Nanobody variants against a NifX family protein

The target is a predicted Fe-Mo cluster-binding protein of the NifX family, from an unclassified Butyrivibrio: MKYQVALASYSGENIDLHFGRCVKFLIAEITDNANWEYVDEIDTGLACNGGCDHENIEAVAEKISHCKYALSARIGPGAARILLSKGIKALEIENEIDQAIEKLMIYDRARSDRAVVENT

The starting binder is a nanobody of 119 residues: EVQLVESGGGLVQPGGSLTLSCAASGFSIITYPLAWYRQAPGKKRELVAGINTEGAPLYMDSVKGRFTISRDNAKNSVYLQMNSLRAEDTAVYYCAAFEVRRYKVESYWGQGTLVTVSS

In silico complex, binder last:
Amino acid sequence: MKYQVALASYSGENIDLHFGRCVKFLIAEITDNANWEYVDEIDTGLACNGGCDHENIEAVAEKISHCKYALSARIGPGAARILLSKGIKALEIENEIDQAIEKLMIYDRARSDRAVVENT
Amino acid sequence: EVQLVESGGGLVQPGGSLTLSCAASGFSIITYPLAWYRQAPGKKRELVAGINTEGAPLYMDSVKGRFTISRDNAKNSVYLQMNSLRAEDTAVYYCAAFEVRRYKVESYWGQGTLVTVSS
Repeated sequence: MKYQVALASYSGENIDLHFGRCVKFLIAEITDNANWEYVDEIDTGLACNGGCDHENIEAVAEKISHCKYALSARIGPGAARILLSKGIKALEIENEIDQAIEKLMIYDRARSDRAVVENT
Repeated sequence: EVQLVESGGGLVQPGGSLTLSCAASGFSIITYPLAWYRQAPGKKRELVAGINTEGAPLYMDSVKGRFTISRDNAKNSVYLQMNSLRAEDTAVYYCAAFEVRRYKVESYWGQGTLVTVSS
């Protein structure tokens, strides 16, 4: 099963941006065979332009709404909640991109298209 | 205290087999994805194999068909069966467990066990 992941990266090598300060997300596509590749870049503009308000975060989330996950170095709880309301699971993970995607692949192998049950 | 302790490393000839074990303490592995990584001299640590909470494995291409990862929730342990070993498999092997809590990813690492594949 294929899915896409938005990556908050300035360097192109590390997940190194706060979600709200990322203006262009790298998009990776992950397949069932533990393979992945870059497939797109999406210019979203800032979610936090002088402040992190709900409408700006929603606008960014809509532009990446086809992604199952969004990886960033940091994300506030409010932004993470808004992403989840659009079907995007946010993860804070400060790694080289390849290492972060490997952890995600292991994490996601048992997951359906539904969010993880985390409250039981 | 959360701990992962690897064992079973050693010296083995090319073409040989070895089983690595990793015992967890201070937490239950039932709800954790688990993995084996390795680090060869002069290289960065790389994923070898992972296994999710439901027992579905993931293998990197370099070991697919030769290595088998498994978990035993009752023994709180994860294993790596290594067959058809090659010199390039020589590395320190690390057991890892990671958790997603809310949106944070936390990783726990063992201290490693050395596998040397040499004539």

The site centres on a helical stretch of the target carrying E102, K103, I106 and Y107, with R109 just beyond it and a strand from K89 to E92 nearby. Binder L47, L58, F98 and V100 cover the helical region, Y103 and V105 in CDR3 lie along the strand, and framework K44 pairs with target E96 and D98. Numbering is sequential along each chain and follows no antibody scheme. All structures and outcomes here are computed predictions, not measurements.

In the binder's CDR2, G50 grazes target I106, while N52 lightly touches I106, R109 and A110. What happens with G50Y and N52V together?

The variant ranks lower, so the start remains the working design. Y50 packs against target I106 and R109, and V52 against R109 and A110, but the pose shifts and the backbone hydrogen bond to R109 passes from binder P57 to A56. The new packing may come at the expense of the overall fit.

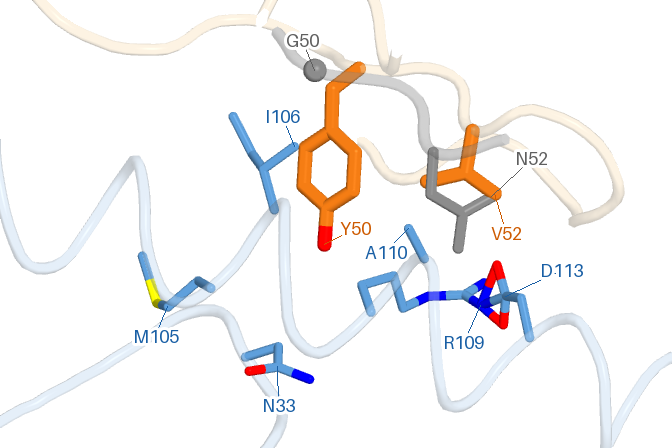
G50Y and N52V near target I106, R109 and A110, with old side chains gray, new ones orange and target residues blue. Here and below, any dashes link polar atoms that lie close in one sampled model; the text counts only contacts that most of the models share.

What does G50Y do alone, replacing the binder glycine that grazes target I106?

It is predicted to bind far more weakly. The tyrosine again meets target I106 and R109 in a shifted pose, while binder L47 loses I106 and F98 loses target K103. The ring probably needs more room than this spot offers.

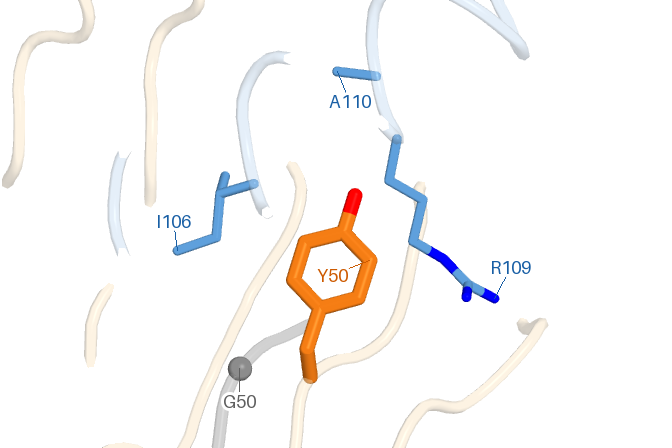
G50Y beside target I106, R109 and A110.

Binder E54, in CDR2, has no steady partner on the target. How does E54L fare?

The ranking is about the same, and the change is not kept. Leucine only brushes target D113, which suggests that this position lies at the margin of the interface.

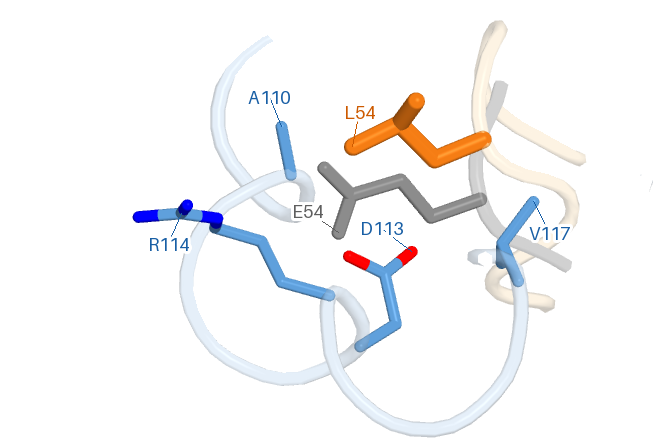
E54L with target A110, D113, R114 and V117.

Binder A56 in CDR2 scarcely reaches target R109, and S107 in CDR3 hydrogen bonds to target K103. What follows from A56Y with S107T?

The pair is predicted to improve binding, and both changes enter the working design. Y56 rests against R109, and T107 keeps the bond to K103. An aromatic ring can suit an arginine, and threonine adds a methyl group while retaining a hydroxyl, so either change could contribute.

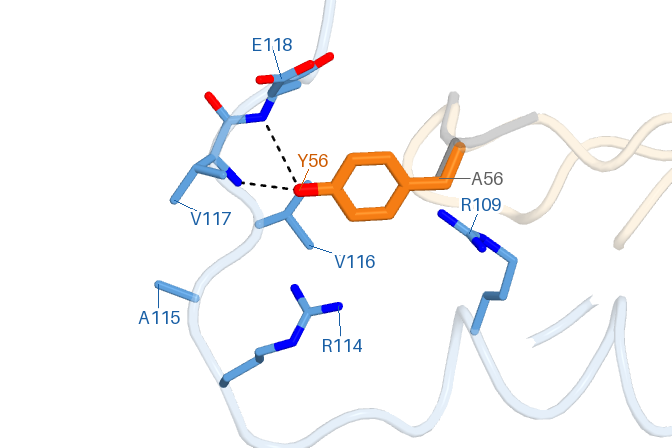
A56Y with target R109 and the stretch from R114 to E118.

How does the working design respond to G50D, which puts an acid where the binder's glycine skims target I106?

It ranks far worse, and G50 stays. The prediction cannot place the binder reliably, so there are no new contacts to read. A plausible cause is a charged side chain crowded against a hydrophobic one.

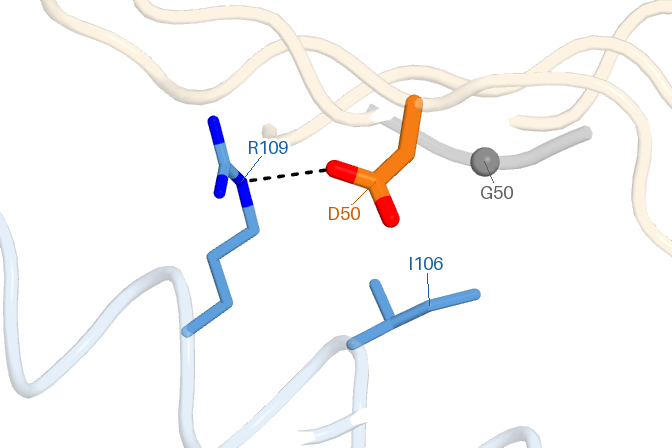
G50D with target I106 and R109.

Binder N52 now lies against target R109 and A110 and hydrogen bonds to the R109 backbone, while K104 in CDR3 rests on target E92. What comes of N52D with K104S?

Predicted binding is much weaker, and neither change is kept. D52 contacts A110 and bonds to its backbone instead, while S104 hardly reaches target L91 and E92. Reduced packing at either site might matter, but this variant cannot separate them.

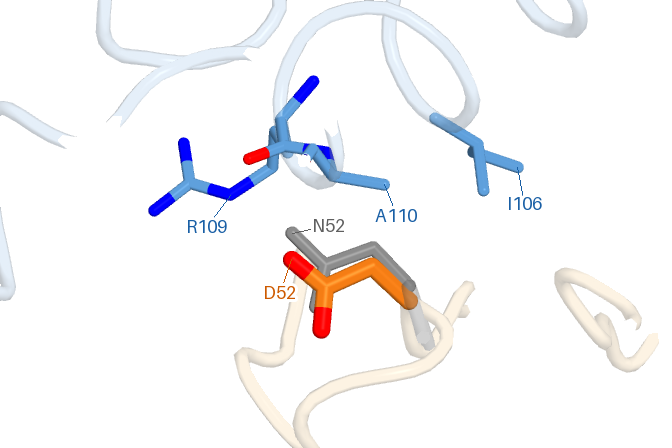
N52D near target I106, R109 and A110.

Binder Y56 leans on target R109, and F98 in CDR3 covers target K103 and I106. Where do Y56G and F98D together leave the design?

They leave it ranked lower and are dropped. G56 retains only faint contact with R109, and the binder's new D98 forms a salt bridge with K103 but does not cover I106. The charge pair apparently fails to make up for removing the two rings, though the cost of each is unknown.

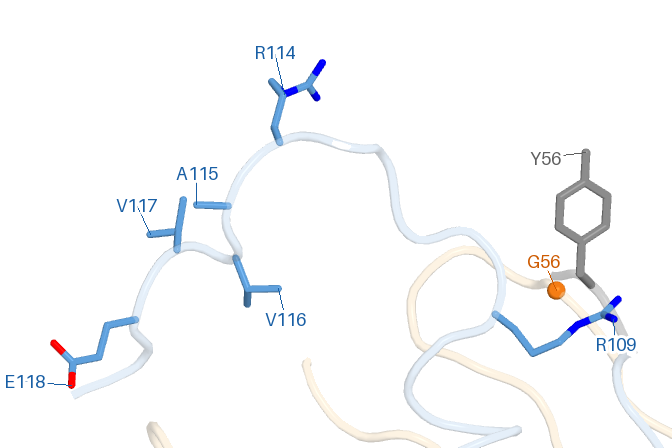
Y56G with target R109 and residues R114 to E118.

Binder R102, in CDR3, makes no lasting contact with the target. What is the effect of reversing its charge with R102D?

This variant is predicted to bind more tightly and becomes the working design. The backbone of D102 hydrogen bonds to target K89. Binder Y103 gains contact with target A90 and K104 forms a salt bridge with target E92, although V105 loses its backbone bond to E92. An acid probably sits more comfortably than an arginine near the positive K89.

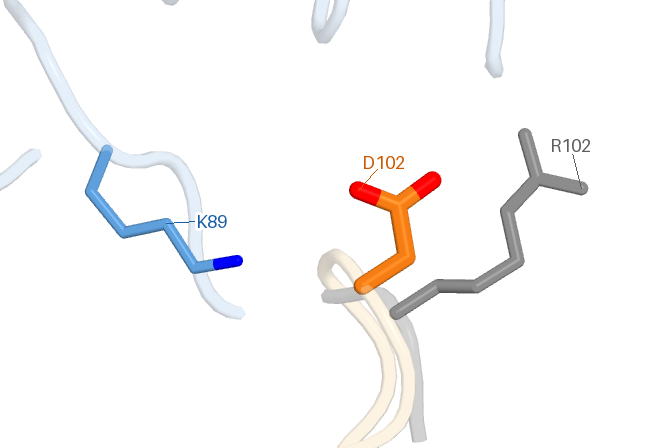
R102D beside target K89.

Binder K104 now both rests on target E92 and pairs with its charge. What does K104I do?

Predicted binding is essentially unchanged, and lysine stays. Isoleucine makes only slight contact with E92, so the salt bridge seems to add little, as is common for charge pairs exposed to water.

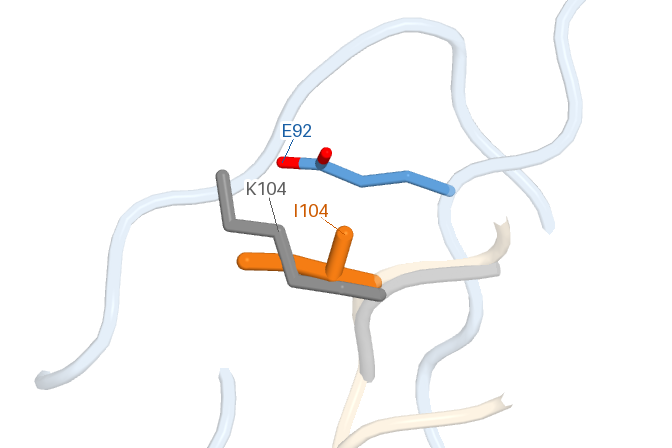
K104I next to target E92.

Binder Y56 now just grazes target R109. Binder Y103 nestles among target I75, P77, A80, A90 and E92, bonding backbone to backbone with E92. How do Y56R and Y103F compare?

The variant ranks about level and is not adopted. R56 brushes target A110, and F103 keeps the tyrosine's contacts apart from A90. Binder V105 regains its backbone bond to E92, while R45 loses a bond to target Q99 and N52 loses its hold on R109. The ring at 103 may matter more than its hydroxyl.

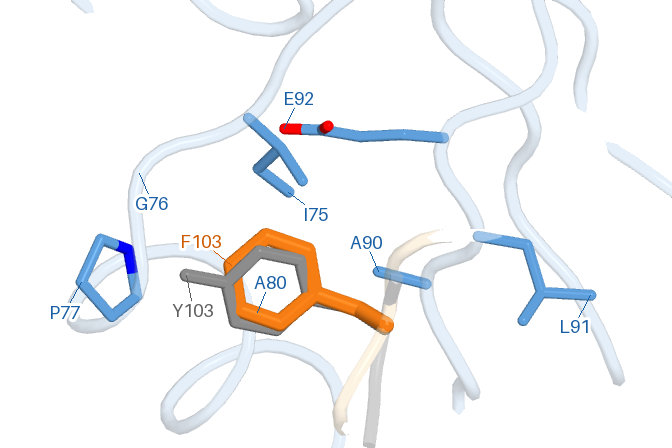
Y103F among target I75, P77, A80, A90 and E92.

What if Y56A returns binder position 56, in light contact with target R109, to its starting residue?

The rank hardly moves, and Y56 is retained. Alanine touches R109 just as lightly, so the ring appears dispensable here. This hints that S107T contributed to the earlier paired gain, although the design has since changed at position 102.

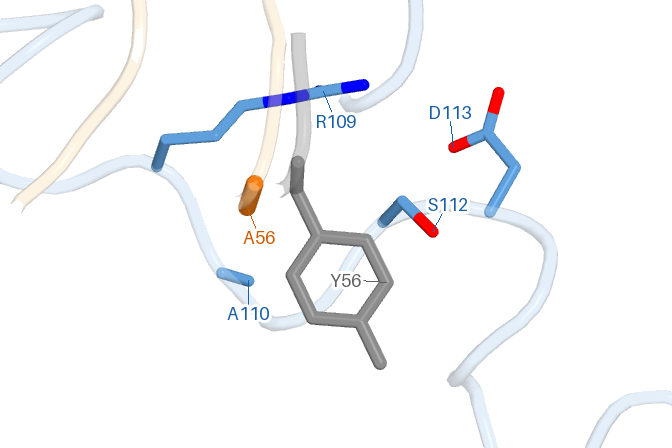
Y56A with target R109, A110, S112 and D113.

Binder G50 skims target I106, and V105 packs against target L91 and I93. What is the result of G50Q with V105K?

The pair is predicted to impair binding severely and is discarded. No dependable pose emerges. Glutamine may crowd the helix, and lysine would bring a charge to a hydrophobic patch, but the loss cannot be assigned to either alone.

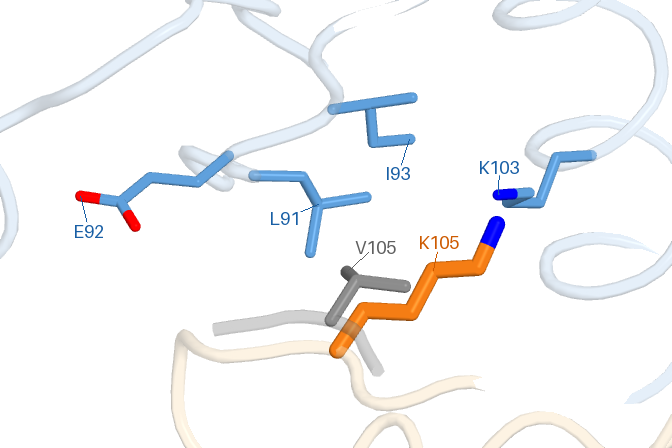
V105K laid onto the working design's pose, with target L91, E92, I93 and K103.

In the working design, binder E54 forms a salt bridge with target R114. Does E54K alter the ranking?

It makes no appreciable difference, and E54 remains. Lysine finds no steady partner. As with leucine at this position, the result suggests that the interface depends little on this side chain.

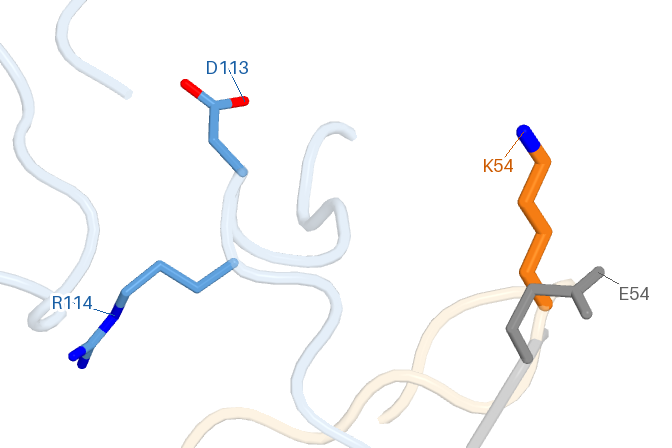
E54K near target D113 and R114.

How does Y56L fare, exchanging the binder ring that grazes target R109 for a branched aliphatic side chain?

It ranks much the same and is not carried forward. Leucine also only skims R109, while binder N52 loses its bond to the R109 backbone and L58 loses target A34. Those contacts do not seem decisive.

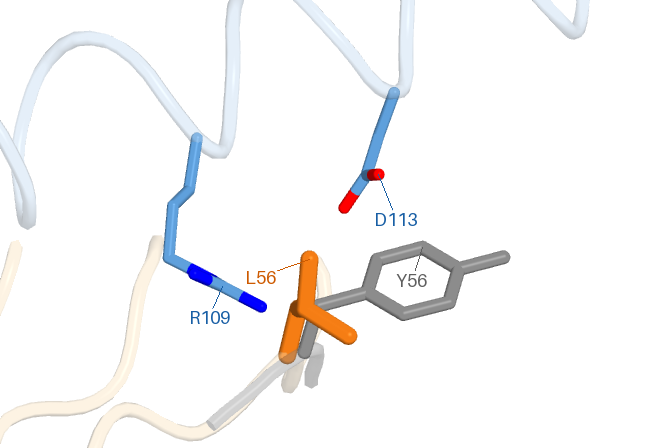
Y56L with target R109 and D113.

Binder P33, in CDR1, lightly touches target I106 and Y107. What happens with P33N?

The variant ranks higher and becomes the working design. Asparagine touches the same residues just as lightly, so its contacts do not explain the gain. Relief of proline's backbone constraint is one possibility.

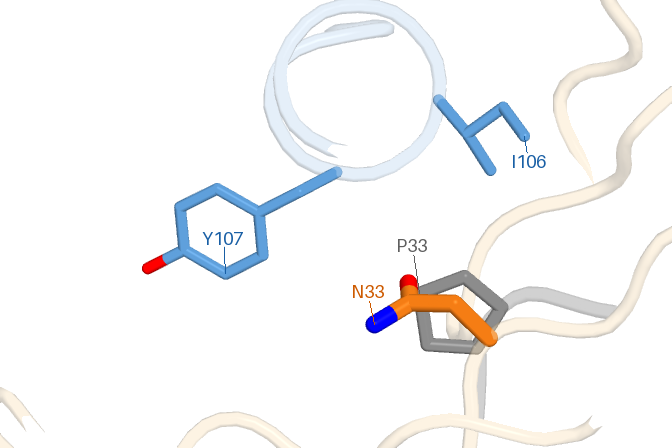
P33N beside target I106 and Y107.

Binder Y56 now lies against target R109, A110, R111 and R114, and Y103 still sits among target I75, P77, A80, A90 and E92. What do Y56R and Y103F do in this setting?

Predicted binding holds steady, and both tyrosines stay. R56 packs against only R109 and A110, while F103 preserves the tyrosine's packing and its backbone bond to E92. Position 56 again looks tolerant, and the hydroxyl at 103 looks optional.

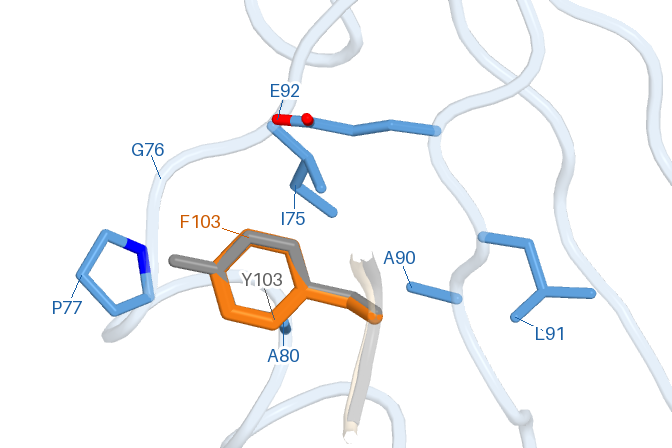
Y103F with target I75, P77, A80, A90 and E92.

Binder N52 hydrogen bonds to the backbone of target R109. What does N52D do by itself?

The ranking is about even, and N52 is kept. D52 rests on R109 and bonds to the target A110 backbone, while binder E54 gains A110 and Y56 loses target R111. The earlier large loss with K104S may therefore reflect the serine, the combination or the different background.

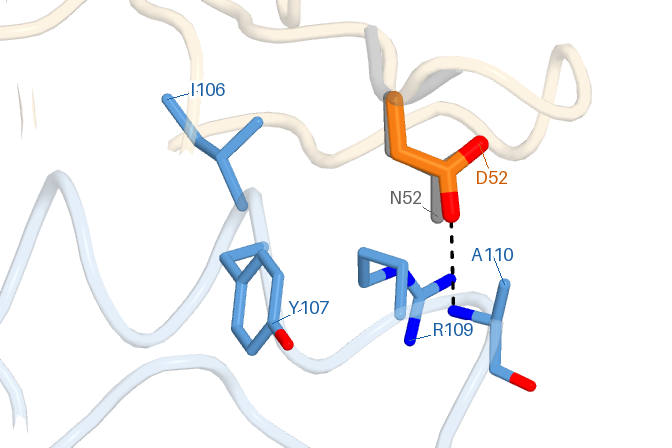
N52D with target I106, Y107, R109 and A110.

Binder K104 still packs against target E92 and forms a salt bridge with it. How does K104R, which preserves the charge, compare?

The two rank about equally, so lysine stays. Arginine scarcely contacts E92, which again suggests that the salt bridge is not essential.

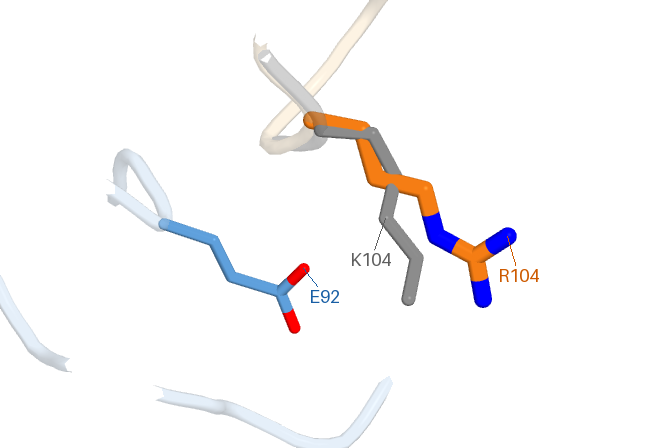
K104R beside target E92.

The best design overall carries P33N, A56Y, R102D and S107T. It ranks far better than the start, and its interface is predicted with confidence: EVQLVESGGGLVQPGGSLTLSCAASGFSIITYNLAWYRQAPGKKRELVAGINTEGYPLYMDSVKGRFTISRDNAKNSVYLQMNSLRAEDTAVYYCAAFEVRDYKVETYWGQGTLVTVSS

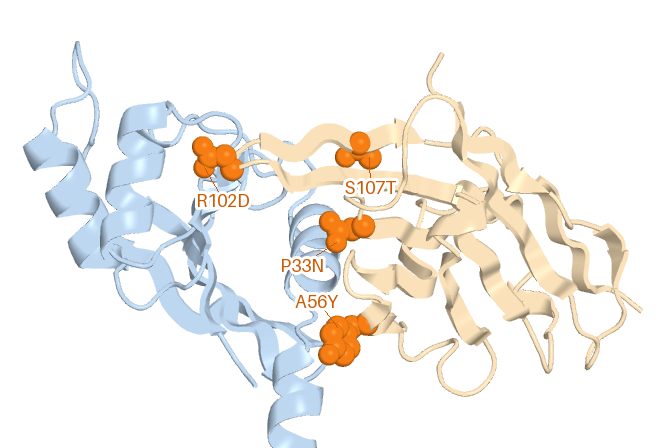
The final complex, with the target pale blue, the binder pale orange and side chains that differ from the start as orange spheres.

The predictions favor a binder that covers the target's helical region with hydrophobic side chains: L47, L58 and F98 around target I106, and V100 on target Y107. Along the strand, they favor an aromatic ring at binder 103, with its backbone bonded to target E92, and retain V105 against target L91 and I93. Several of these roles rest on modelled contacts, without a single change to test them.

Around that core, the favored design pairs binder K44 with target E96 and D98, offers a hydroxyl at binder 107 to target K103, and places aspartate rather than arginine at binder 102, near target K89. Asparagine is preferred to proline at binder 33. Binder positions 54 and 56 accept varied side chains, and 104 accepts isoleucine or arginine.

Above all, the predictions favor keeping glycine at binder 50, beside target I106, since every variant with a bulkier or charged residue there ranks lower. They also give reason to avoid F98D, V105K and K104S, though each appears only alongside another change.